# A nanobody against an Hpt domain-containing protein: residue swaps at the modelled interface

The target was an Hpt domain-containing protein from Hyphomicrobiales, shown here as a sequence that may be one domain of the full protein. Hpt domains typically pass phosphoryl groups between signalling proteins through a histidine.

Every structure and every outcome below was computed; nothing was measured in an assay.

Target sequence: MSGPTSGSIHNRFRKRCRREHDWIDELINRNEPLSSDEEAELILRVHSLAGAGGTFGYPEISERALRTEQVMRETSCTGPESREAVEALLQALEAAAEE

The site was mostly helical. One stretch carried Ile9, His10, Arg12, Arg16 and Arg19, and so was rich in positive charge. A second ran from Leu44 through Arg45, His47 and Ser48 to the small residues Ala50, Gly51 and Ala52, and then to Gly54, Thr55, Phe56 and Gly57.

The binder was a nanobody (VHH), numbered sequentially along the chain shown rather than by an antibody scheme.

Starting binder sequence: QVQLQESGGGLVQAGGSLRLSCTASGRTSSIYAAGWFRQAPGKDREFVAAIMWSDGSTDNAGSVKGRFTISRDNAKNTVYLQMNSLKPEDTAVYYCAALVIINPDIELYDYYWGQGTQVTVSS

The predicted pose of the binder on its target:
């Protein structure tokens, strides 16, 4: 077996972090409004990151994803509070992906 | 909905061993991964170990590598943490976590965390 198998689960999660970062970043910064389906998927992906972050040992991702989900559900997916929360989440995702 | 119940915590002397159990009940047919994290008083929570349900692959935090082993019993919907060579620094509330598949095509899952079980390691 390879040495620390942290590479197996953590590598898989870090690749997901890159993929989710790029997907969210592109979605939030395009010049078109989000459809209802896109908003629902965004919230679900953020929700999933909160759980995975907590389970796989990325507490900053978990905390920022929880905050982002809360703000999106309470206000809107693209309002100023949600954009601020998304930017903080994107920073945590990028940091995890570059480890 | 899924409920997680931890057990097996307690008081143990340094150098001793404990085995924690976490049993999932409810809608448990699609568990994706499970794991353990811990939180000591006044500290942030800390990852301990995780296991992928499908192939049993595991990761451990560096601080517990070689001392703790995570394992699973799919038939019982139970994840275990075998804790050997315990140190006072391992004293914490240990929480079980589970991820349950919503949509595997895009890695969407729901999550559940247990209530915690206290582990106290005396010197």
């Amino acid at each position: 077996m390879s040495g620390p198998t942290s590479g197996s689960i953590h590598n898989r999660f870090r690749k997901r972090c890159r993929r989710e970062h790029d997907w969210i970043d592109e979605l939030i910064n395009r010049n078109e409004p989000l459809s209802s389906d896109e908003e629902a998927e965004l919230i679900l992906r953020v929700h999933s990151l909160a759980g995975a972050g907590g389970t796989f040992g990325y507490p900053e991702i978990s905390e920022r994803a929880l905050r982002t989900e809360q703000v999106m559900r309470e206000t809107s997916c693209t309002g100023p509070e949600s954009r601020e929360a998304v930017e903080a989440l994107l920073q945590a995702l990028e940091a995890a992906a570059e480890e | 909905q899924v409920q997680l119940q931890e057990s097996g915590g307690g008081l143990v002397q340094a150098g001793g061993s404990l085995r924690l159990s976490c049993t999932a009940s409810g809608r448990t047919s699609s568990i994706y991964a499970a794991g353990w994290f811990r939180q000591a008083p006044g500290k942030d929570r800390e990852f301990v170990a995780a296991i992928m349900w499908s192939d049993g692959s595991t990761d451990n935090a560096g601080s517990v590598k070689g001392r703790f082993t995570i394992s699973r019993d799919n038939a019982k919907n139970t994840v275990y943490l075998q804790m050997n060579s315990l140190k006072p620094e391992d004293t914490a509330v240990y929480y079980c976590a589970a991820l349950v598949i919503i949509n595997p095509d895009i890695e969407l899952y729901d999550y559940y965390w247990g209530q915690g079980t206290q582990v106290t390691v005396s010197s």

In the starting model, CDR3 did most of the work. The binder's Leu99 lay against the target's Gly51, Ala52, Thr55 and Phe56, Glu107 formed a salt bridge with Arg19, and Tyr109, Asp110 and Tyr111 covered the stretch from Arg16 to Gly51. From CDR2, Asp59 held the segment at Ile9 and His10, while Ala33, Phe47 and Ala50 rested on Phe56.

## 1. p.Asp59Tyr

The p.Asp59Tyr candidate was predicted to bind the target far less tightly than the best design so far, which at this point was the starting binder. Asp59, in CDR2, had used its side chain to hydrogen-bond to the backbone of the target's Ile9 and His10, with a further hydrogen bond to His10. With tyrosine there, the model gave no placement that could be trusted. Tyrosine is much larger and lacks aspartate's negative charge, which may be why it could not take over this role. The starting binder was kept.

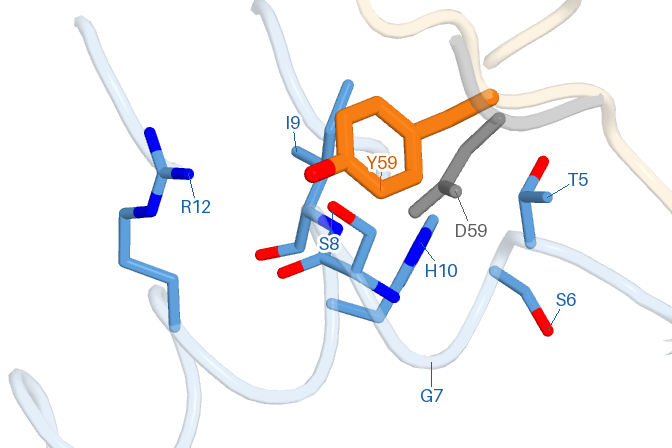
The p.Asp59Tyr swap laid onto the earlier design's pose, near the target's Ile9 and His10, with the old side chain in gray, the new one in orange and target residues in blue. These views use one predicted model apiece and draw its polar contacts as dashes; some don't hold up in repeat predictions, and the text doesn't count them.

## 2. p.Asp110Tyr

For p.Asp110Tyr against the best design so far, predicted binding showed a large advantage to the best design so far. Asp110, in CDR3, had made one contact, a hydrogen bond to the target's His47. The tyrosine version yielded no dependable pose, so its new contacts could not be read. A plausible reason is the loss of a small, negatively charged side chain beside a histidine, which can carry positive charge. Asp110 stayed.

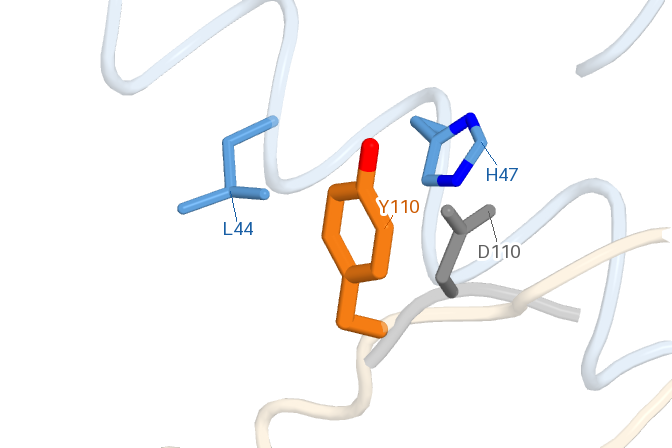
The p.Asp110Tyr swap, shown with the target's Leu44 and His47.

## 3. p.Tyr109Phe + p.Tyr111Leu

The paired swap p.Tyr109Phe + p.Tyr111Leu was computed to be strongly unfavorable for binding. Both residues sit in CDR3. Tyr109 had hydrogen-bonded to the target's Arg16 and lain against Arg16 and Ala52, while its backbone hydrogen-bonded to Ser48. Tyr111 had covered His47, Ala50 and Gly51. The model found no reliable arrangement for the pair. Phenylalanine keeps the ring at 109 but loses the polar hydroxyl, and leucine removes the ring at 111; either change could have mattered, and the pair does not show which did. Neither was carried forward.

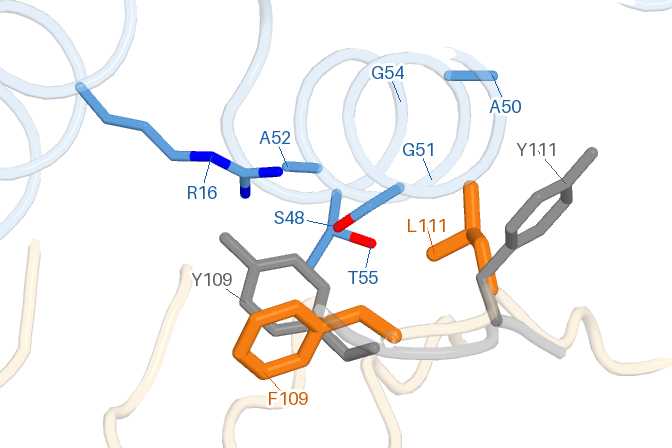
The p.Tyr109Phe + p.Tyr111Leu swaps laid onto the earlier design's pose, around the target's Arg16, Ser48, Ala50, Gly51 and Ala52.

## 4. p.Thr58Ser + p.Glu107Trp

The candidate with p.Thr58Ser + p.Glu107Trp was modelled as a much weaker hit than the best design so far. Thr58, in CDR2, had only grazed the target's Ile9. Glu107, in CDR3, had been far busier, with a salt bridge to Arg19, contact with Arg16, and backbone hydrogen bonds to Arg16 and Ser48. The predicted complex became too uncertain to interpret. Tryptophan is bulky and uncharged, so it could not have kept the salt bridge, a likely but unisolated cause. Thr58 and Glu107 both remained.

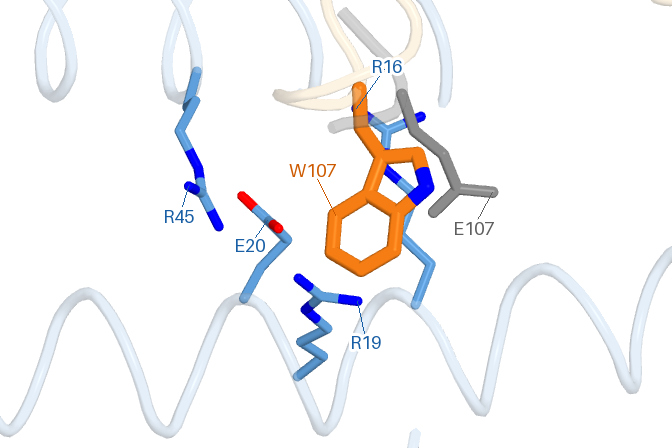
The p.Glu107Trp swap, shown with the target's Arg16, Arg19, Glu20 and Arg45.

## 5. p.Asp55Glu + p.Tyr109Leu

The p.Asp55Glu + p.Tyr109Leu candidate was predicted to bind the target far less tightly than the best design so far. Asp55, in CDR2, had touched the target's Arg12 only lightly, and glutamate would have kept its charge. Tyr109 had supplied the hydrogen bond to Arg16 and the contact with Ala52 described above. No trustworthy pose emerged. Leucine cannot hydrogen-bond through its side chain, which makes the change at 109 the more likely source of trouble, though the two were not separated. Both were dropped.

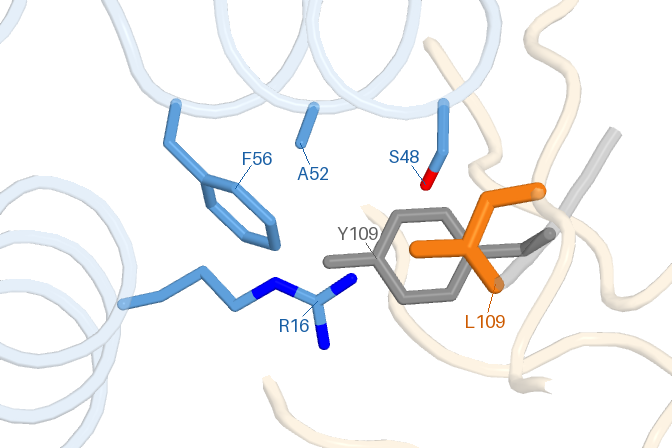
The p.Tyr109Leu swap, shown with the target's Arg16, Ser48, Ala52 and Phe56.

## 6. p.Ile51Thr + p.Asp55His

For p.Ile51Thr + p.Asp55His, predicted binding showed a large advantage to the best design so far. Both positions lie in CDR2 at the margin of the interface, where Ile51 had made slight contact with the target's Ile9 and Asp55 with Arg12. The model lost confidence in the complex. Such minor contacts do not explain so large a drop, and neither swap was tested alone. The starting binder still stood unchanged.

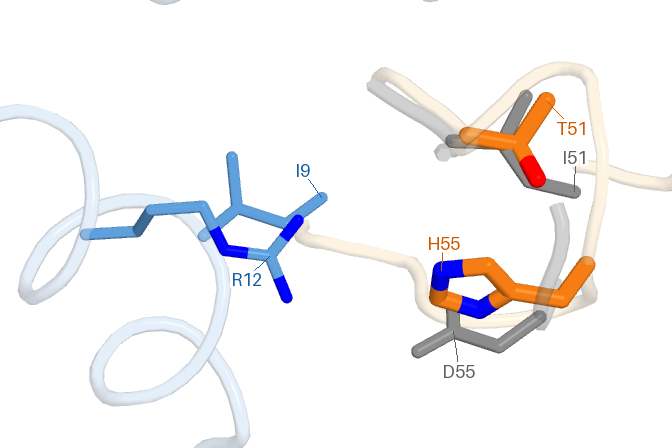
The p.Ile51Thr + p.Asp55His swaps laid onto the earlier design's pose, near the target's Ile9 and Arg12.

## 7. p.Ala97Pro + p.Asp105Ser

The paired swap p.Ala97Pro + p.Asp105Ser was computed to be favorable for binding, and it became the best design so far. Both residues are in CDR3. Ala97 had rested on the target's Thr55, and Pro97 did the same. Position 105 had no steady contact with the target before or after. The listed contacts therefore do not account for the gain. Proline is more rigid than alanine and might have steadied the loop, but this is only a possibility, and the credit cannot be divided. Pro97 and Ser105 were both carried forward.

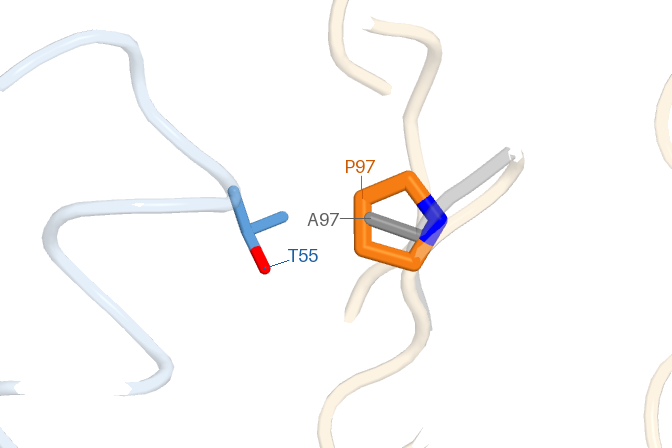
The p.Ala97Pro swap, shown with the target's Thr55.

## 8. p.Thr58Ser + p.Ile106Lys

The candidate with p.Thr58Ser + p.Ile106Lys was modelled as a stronger hit than the best design so far, and took its place. At position 58 in CDR2, serine grazed the target's Ile9 just as threonine had. At position 106 in CDR3, isoleucine had lain against Glu41; lysine kept that contact and added a salt bridge. Pairing a positive side chain with a negative target residue is a reasonable explanation, although the swaps were not tested apart. Ser58 and Lys106 joined Pro97 and Ser105.

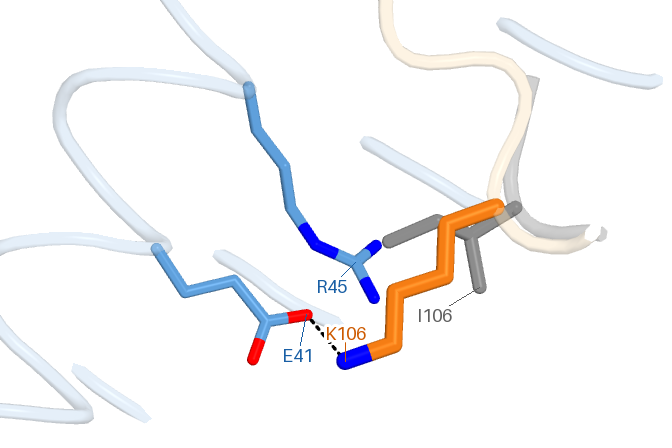
The p.Ile106Lys swap, shown with the target's Glu41 and Arg45.

## 9. p.Pro97Ser + p.Tyr111Arg

The p.Pro97Ser + p.Tyr111Arg candidate was predicted to bind the target far less tightly than the best design so far. Pro97 had been resting on the target's Thr55, and Tyr111 on His47, Ala50 and Gly51. Neither replacement could be placed with confidence. Arginine brings positive charge and no aromatic ring to a surface of small residues beside a histidine, which may have suited it poorly. The part played by serine at 97 remained unknown. Pro97 and Tyr111 were retained.

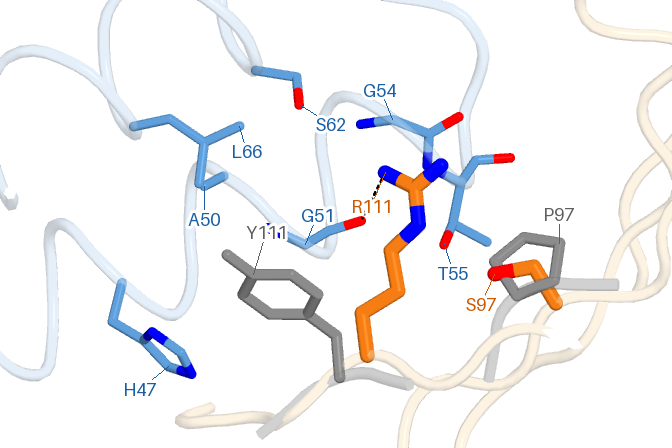
The p.Pro97Ser + p.Tyr111Arg swaps, shown with the target's His47, Ala50, Gly51 and Thr55.

## 10. p.Asp110Gln

For p.Asp110Gln against the best design so far, predicted binding showed a large advantage to the best design so far. This time the interface could be compared. Gln110 kept the hydrogen bond to the target's His47 and also lay against it, and the backbone of Tyr111 gained a hydrogen bond to the same residue. Nearby, however, Tyr109 lost its hydrogen bond to Arg16 and its contacts with Ser48 and Ala52. Glutamine is polar but uncharged, so the missing negative charge may have counted here, as it may have with tyrosine. Asp110 stayed.

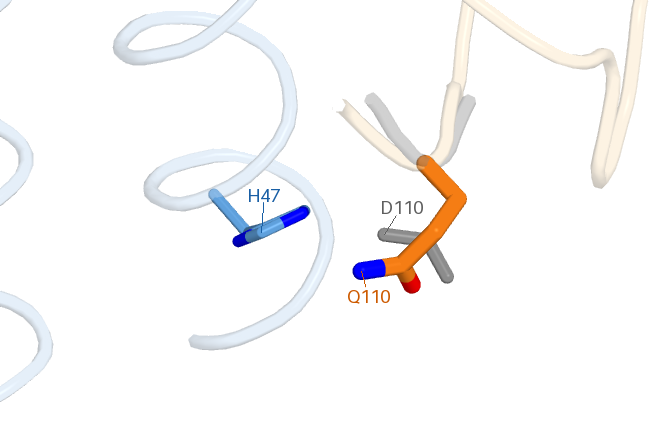
The p.Asp110Gln swap, shown with the target's His47.

## 11. p.Tyr109His

The p.Tyr109His swap was computed to be favorable for binding, and this single change gave a new best design so far. Tyr109 had hydrogen-bonded to the target's Arg16, lain against Arg16, Ser48 and Ala52, and made a backbone hydrogen bond to Ser48. His109 reproduced every one of these contacts, so they do not explain the improvement. They do show that histidine, a smaller aromatic residue that remains polar, could fill the same role. His109 was carried forward.

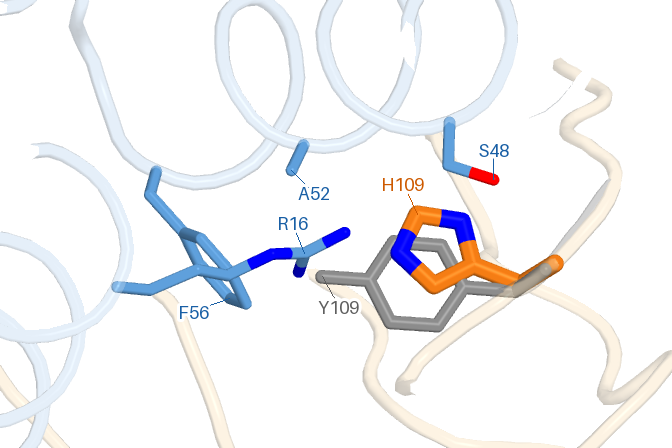
The p.Tyr109His swap, shown with the target's Arg16, Ser48, Ala52 and Phe56.

## 12. p.Ser57Thr + p.Leu99Lys

The candidate with p.Ser57Thr + p.Leu99Lys was modelled as a much weaker hit than the best design so far. Ser57, in CDR2, had made only passing contact with the target's Ser8 and Ile9. Leu99, in CDR3, had been central, lying against Gly51, Ala52, Thr55 and Phe56. The prediction no longer settled on a credible pose. Putting a charged side chain into this largely nonpolar patch is the likelier problem, though the pair leaves it unproven. Ser57 and Leu99 were kept.

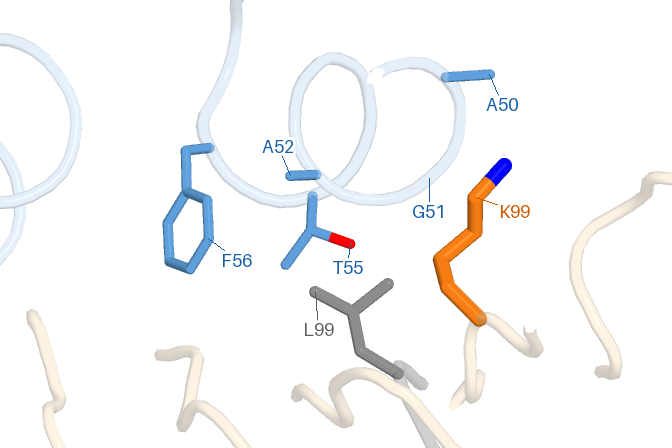
The p.Leu99Lys swap, shown with the target's Ala50, Gly51, Ala52, Thr55 and Phe56.

## 13. p.Met52Val

The p.Met52Val candidate was predicted to bind the target less tightly than the best design so far, a plain loss rather than a large one. Met52, in CDR2, had bridged the target's Ile9 and Phe56. Val52 still reached Ile9 but no longer touched Phe56. Valine's shorter side chain probably accounts for the lost contact. Met52 stayed.

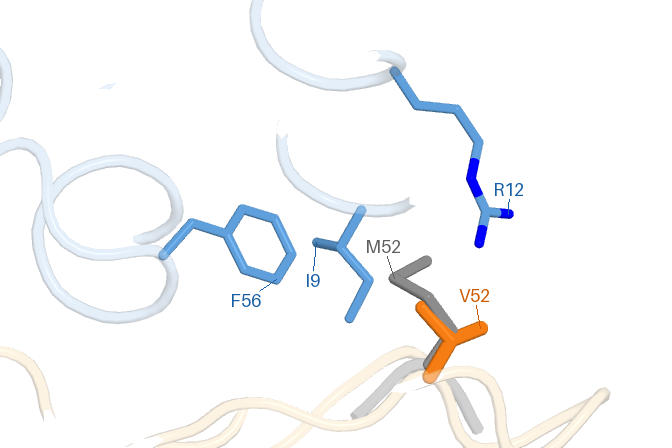
The p.Met52Val swap, shown with the target's Ile9, Arg12 and Phe56.

## 14. p.Ser57Tyr + p.Glu107Pro

For p.Ser57Tyr + p.Glu107Pro, predicted binding showed a large advantage to the best design so far. Ser57 had brushed the target's Ser8 and Ile9. Glu107 had kept its salt bridge with Arg19, its contact with Arg16 and a backbone hydrogen bond to Arg16. The new complex could not be modelled with any certainty. Proline, like tryptophan earlier, has no negative charge to offer Arg19, but the bulky tyrosine at 57 may also have contributed. Neither swap was adopted.

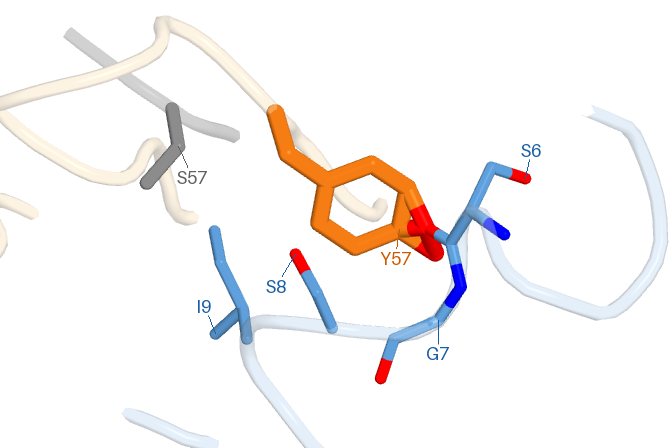
The p.Ser57Tyr swap, shown with the target's Ser6, Gly7, Ser8 and Ile9.

## 15. p.Ile51Leu + p.Asp110Gln

The paired swap p.Ile51Leu + p.Asp110Gln was computed to be unfavorable for binding, by a plain margin. Leu51 grazed the target's Ile9 much as Ile51 had. Gln110 again kept its hydrogen bond to His47 and lay against it. Glu107 gained a salt bridge with Arg16, and the backbone of Tyr111 a hydrogen bond to His47, but Leu99 lost its contact with Phe56. The extra polar contacts evidently did not make up the difference. Since p.Asp110Gln had also fared badly alone, in the earlier Tyr109 background, it is the likelier cause. Ile51 and Asp110 remained.

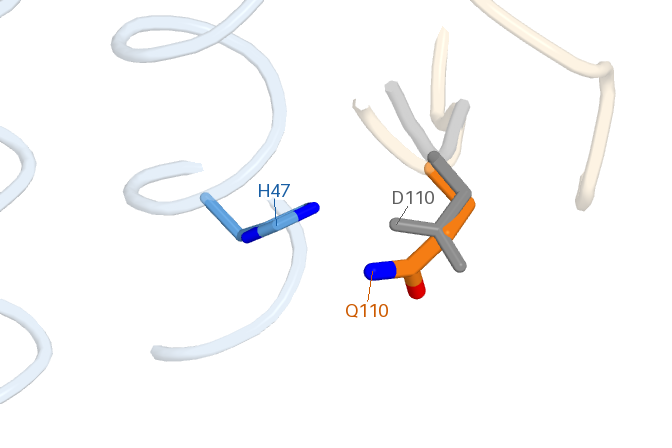
The p.Asp110Gln swap in the later design, shown with the target's His47.

## 16. p.Leu99Val

The candidate with p.Leu99Val was modelled as a much weaker hit than the best design so far. Leu99 had lain against the target's Gly51, Ala52, Thr55 and Phe56; Val99 kept only Thr55. His109 also lost its contacts with Arg16, Ser48 and Ala52, while the backbone of Glu107 gained a hydrogen bond to Ser48. Valine is nonpolar too but shorter, which probably left the patch poorly covered. Leu99 was kept.

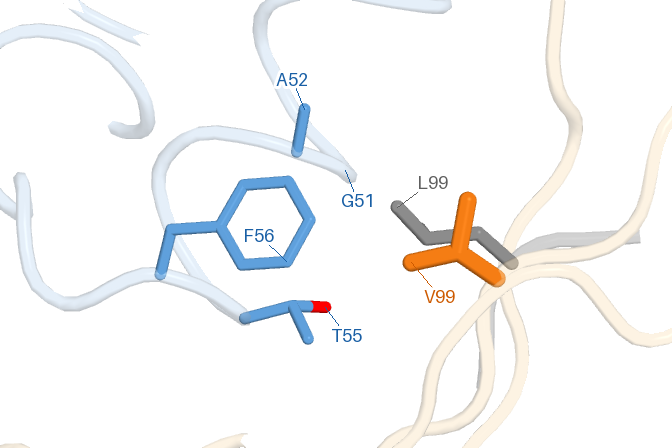
The p.Leu99Val swap, shown with the target's Gly51, Ala52, Thr55 and Phe56.

## The final design

The overall best was the candidate from the eleventh swap set, carrying p.Thr58Ser + p.Ala97Pro + p.Asp105Ser + p.Ile106Lys + p.Tyr109His. It was predicted to bind far more tightly than the starting binder, with a confidently modelled interface.

Final binder sequence: QVQLQESGGGLVQAGGSLRLSCTASGRTSSIYAAGWFRQAPGKDREFVAAIMWSDGSSDNAGSVKGRFTISRDNAKNTVYLQMNSLKPEDTAVYYCPALVIINPSKELHDYYWGQGTQVTVSS

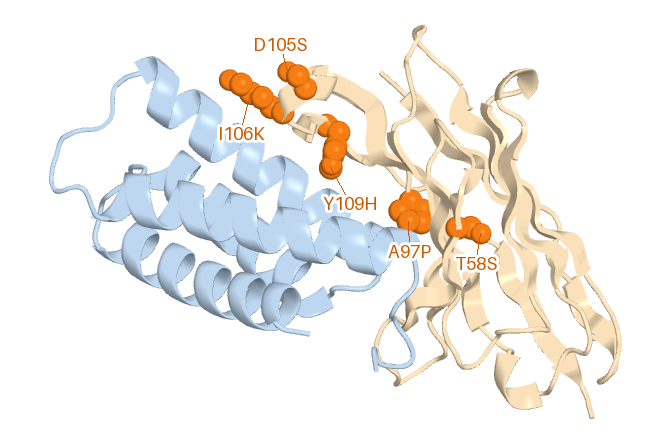
The whole final complex, with the target in pale blue, the binder in pale orange and the side chains that differ from the start as orange spheres.

## What this target wants from a binder

The predictions favor a nonpolar side chain of leucine's length at binder position 99, set against the target's Gly51, Ala52, Thr55 and Phe56. Valine there was costly on its own, and lysine fared badly in a pair. Met52 supports the same region by reaching both Ile9 and Phe56, which valine did not.

Around this core, they favor matching charge. Aspartate suited position 59, facing Ile9 and His10, and position 110, facing His47; even glutamine, which kept the hydrogen bond to His47, was no substitute. Glutamate at 107, facing Arg16 and Arg19, is probably worth keeping, though both of its replacements were tested in pairs. Lysine at 106 suits Glu41, with the caution that it arrived alongside p.Thr58Ser.

Position 109 appears to want an aromatic side chain that can also hydrogen-bond to Arg16. Histidine did better than tyrosine, while phenylalanine and leucine appeared only in losing pairs. Tyr111 is best left alone on similar, equally paired evidence. Proline at 97 came with a gain, but its own share is unknown.

What the predictions advise against is uncharged residues at 59 and 110, a shortened or charged side chain at 99, and casual changes at the CDR2 margin, where several pairs failed for reasons the contacts do not reveal.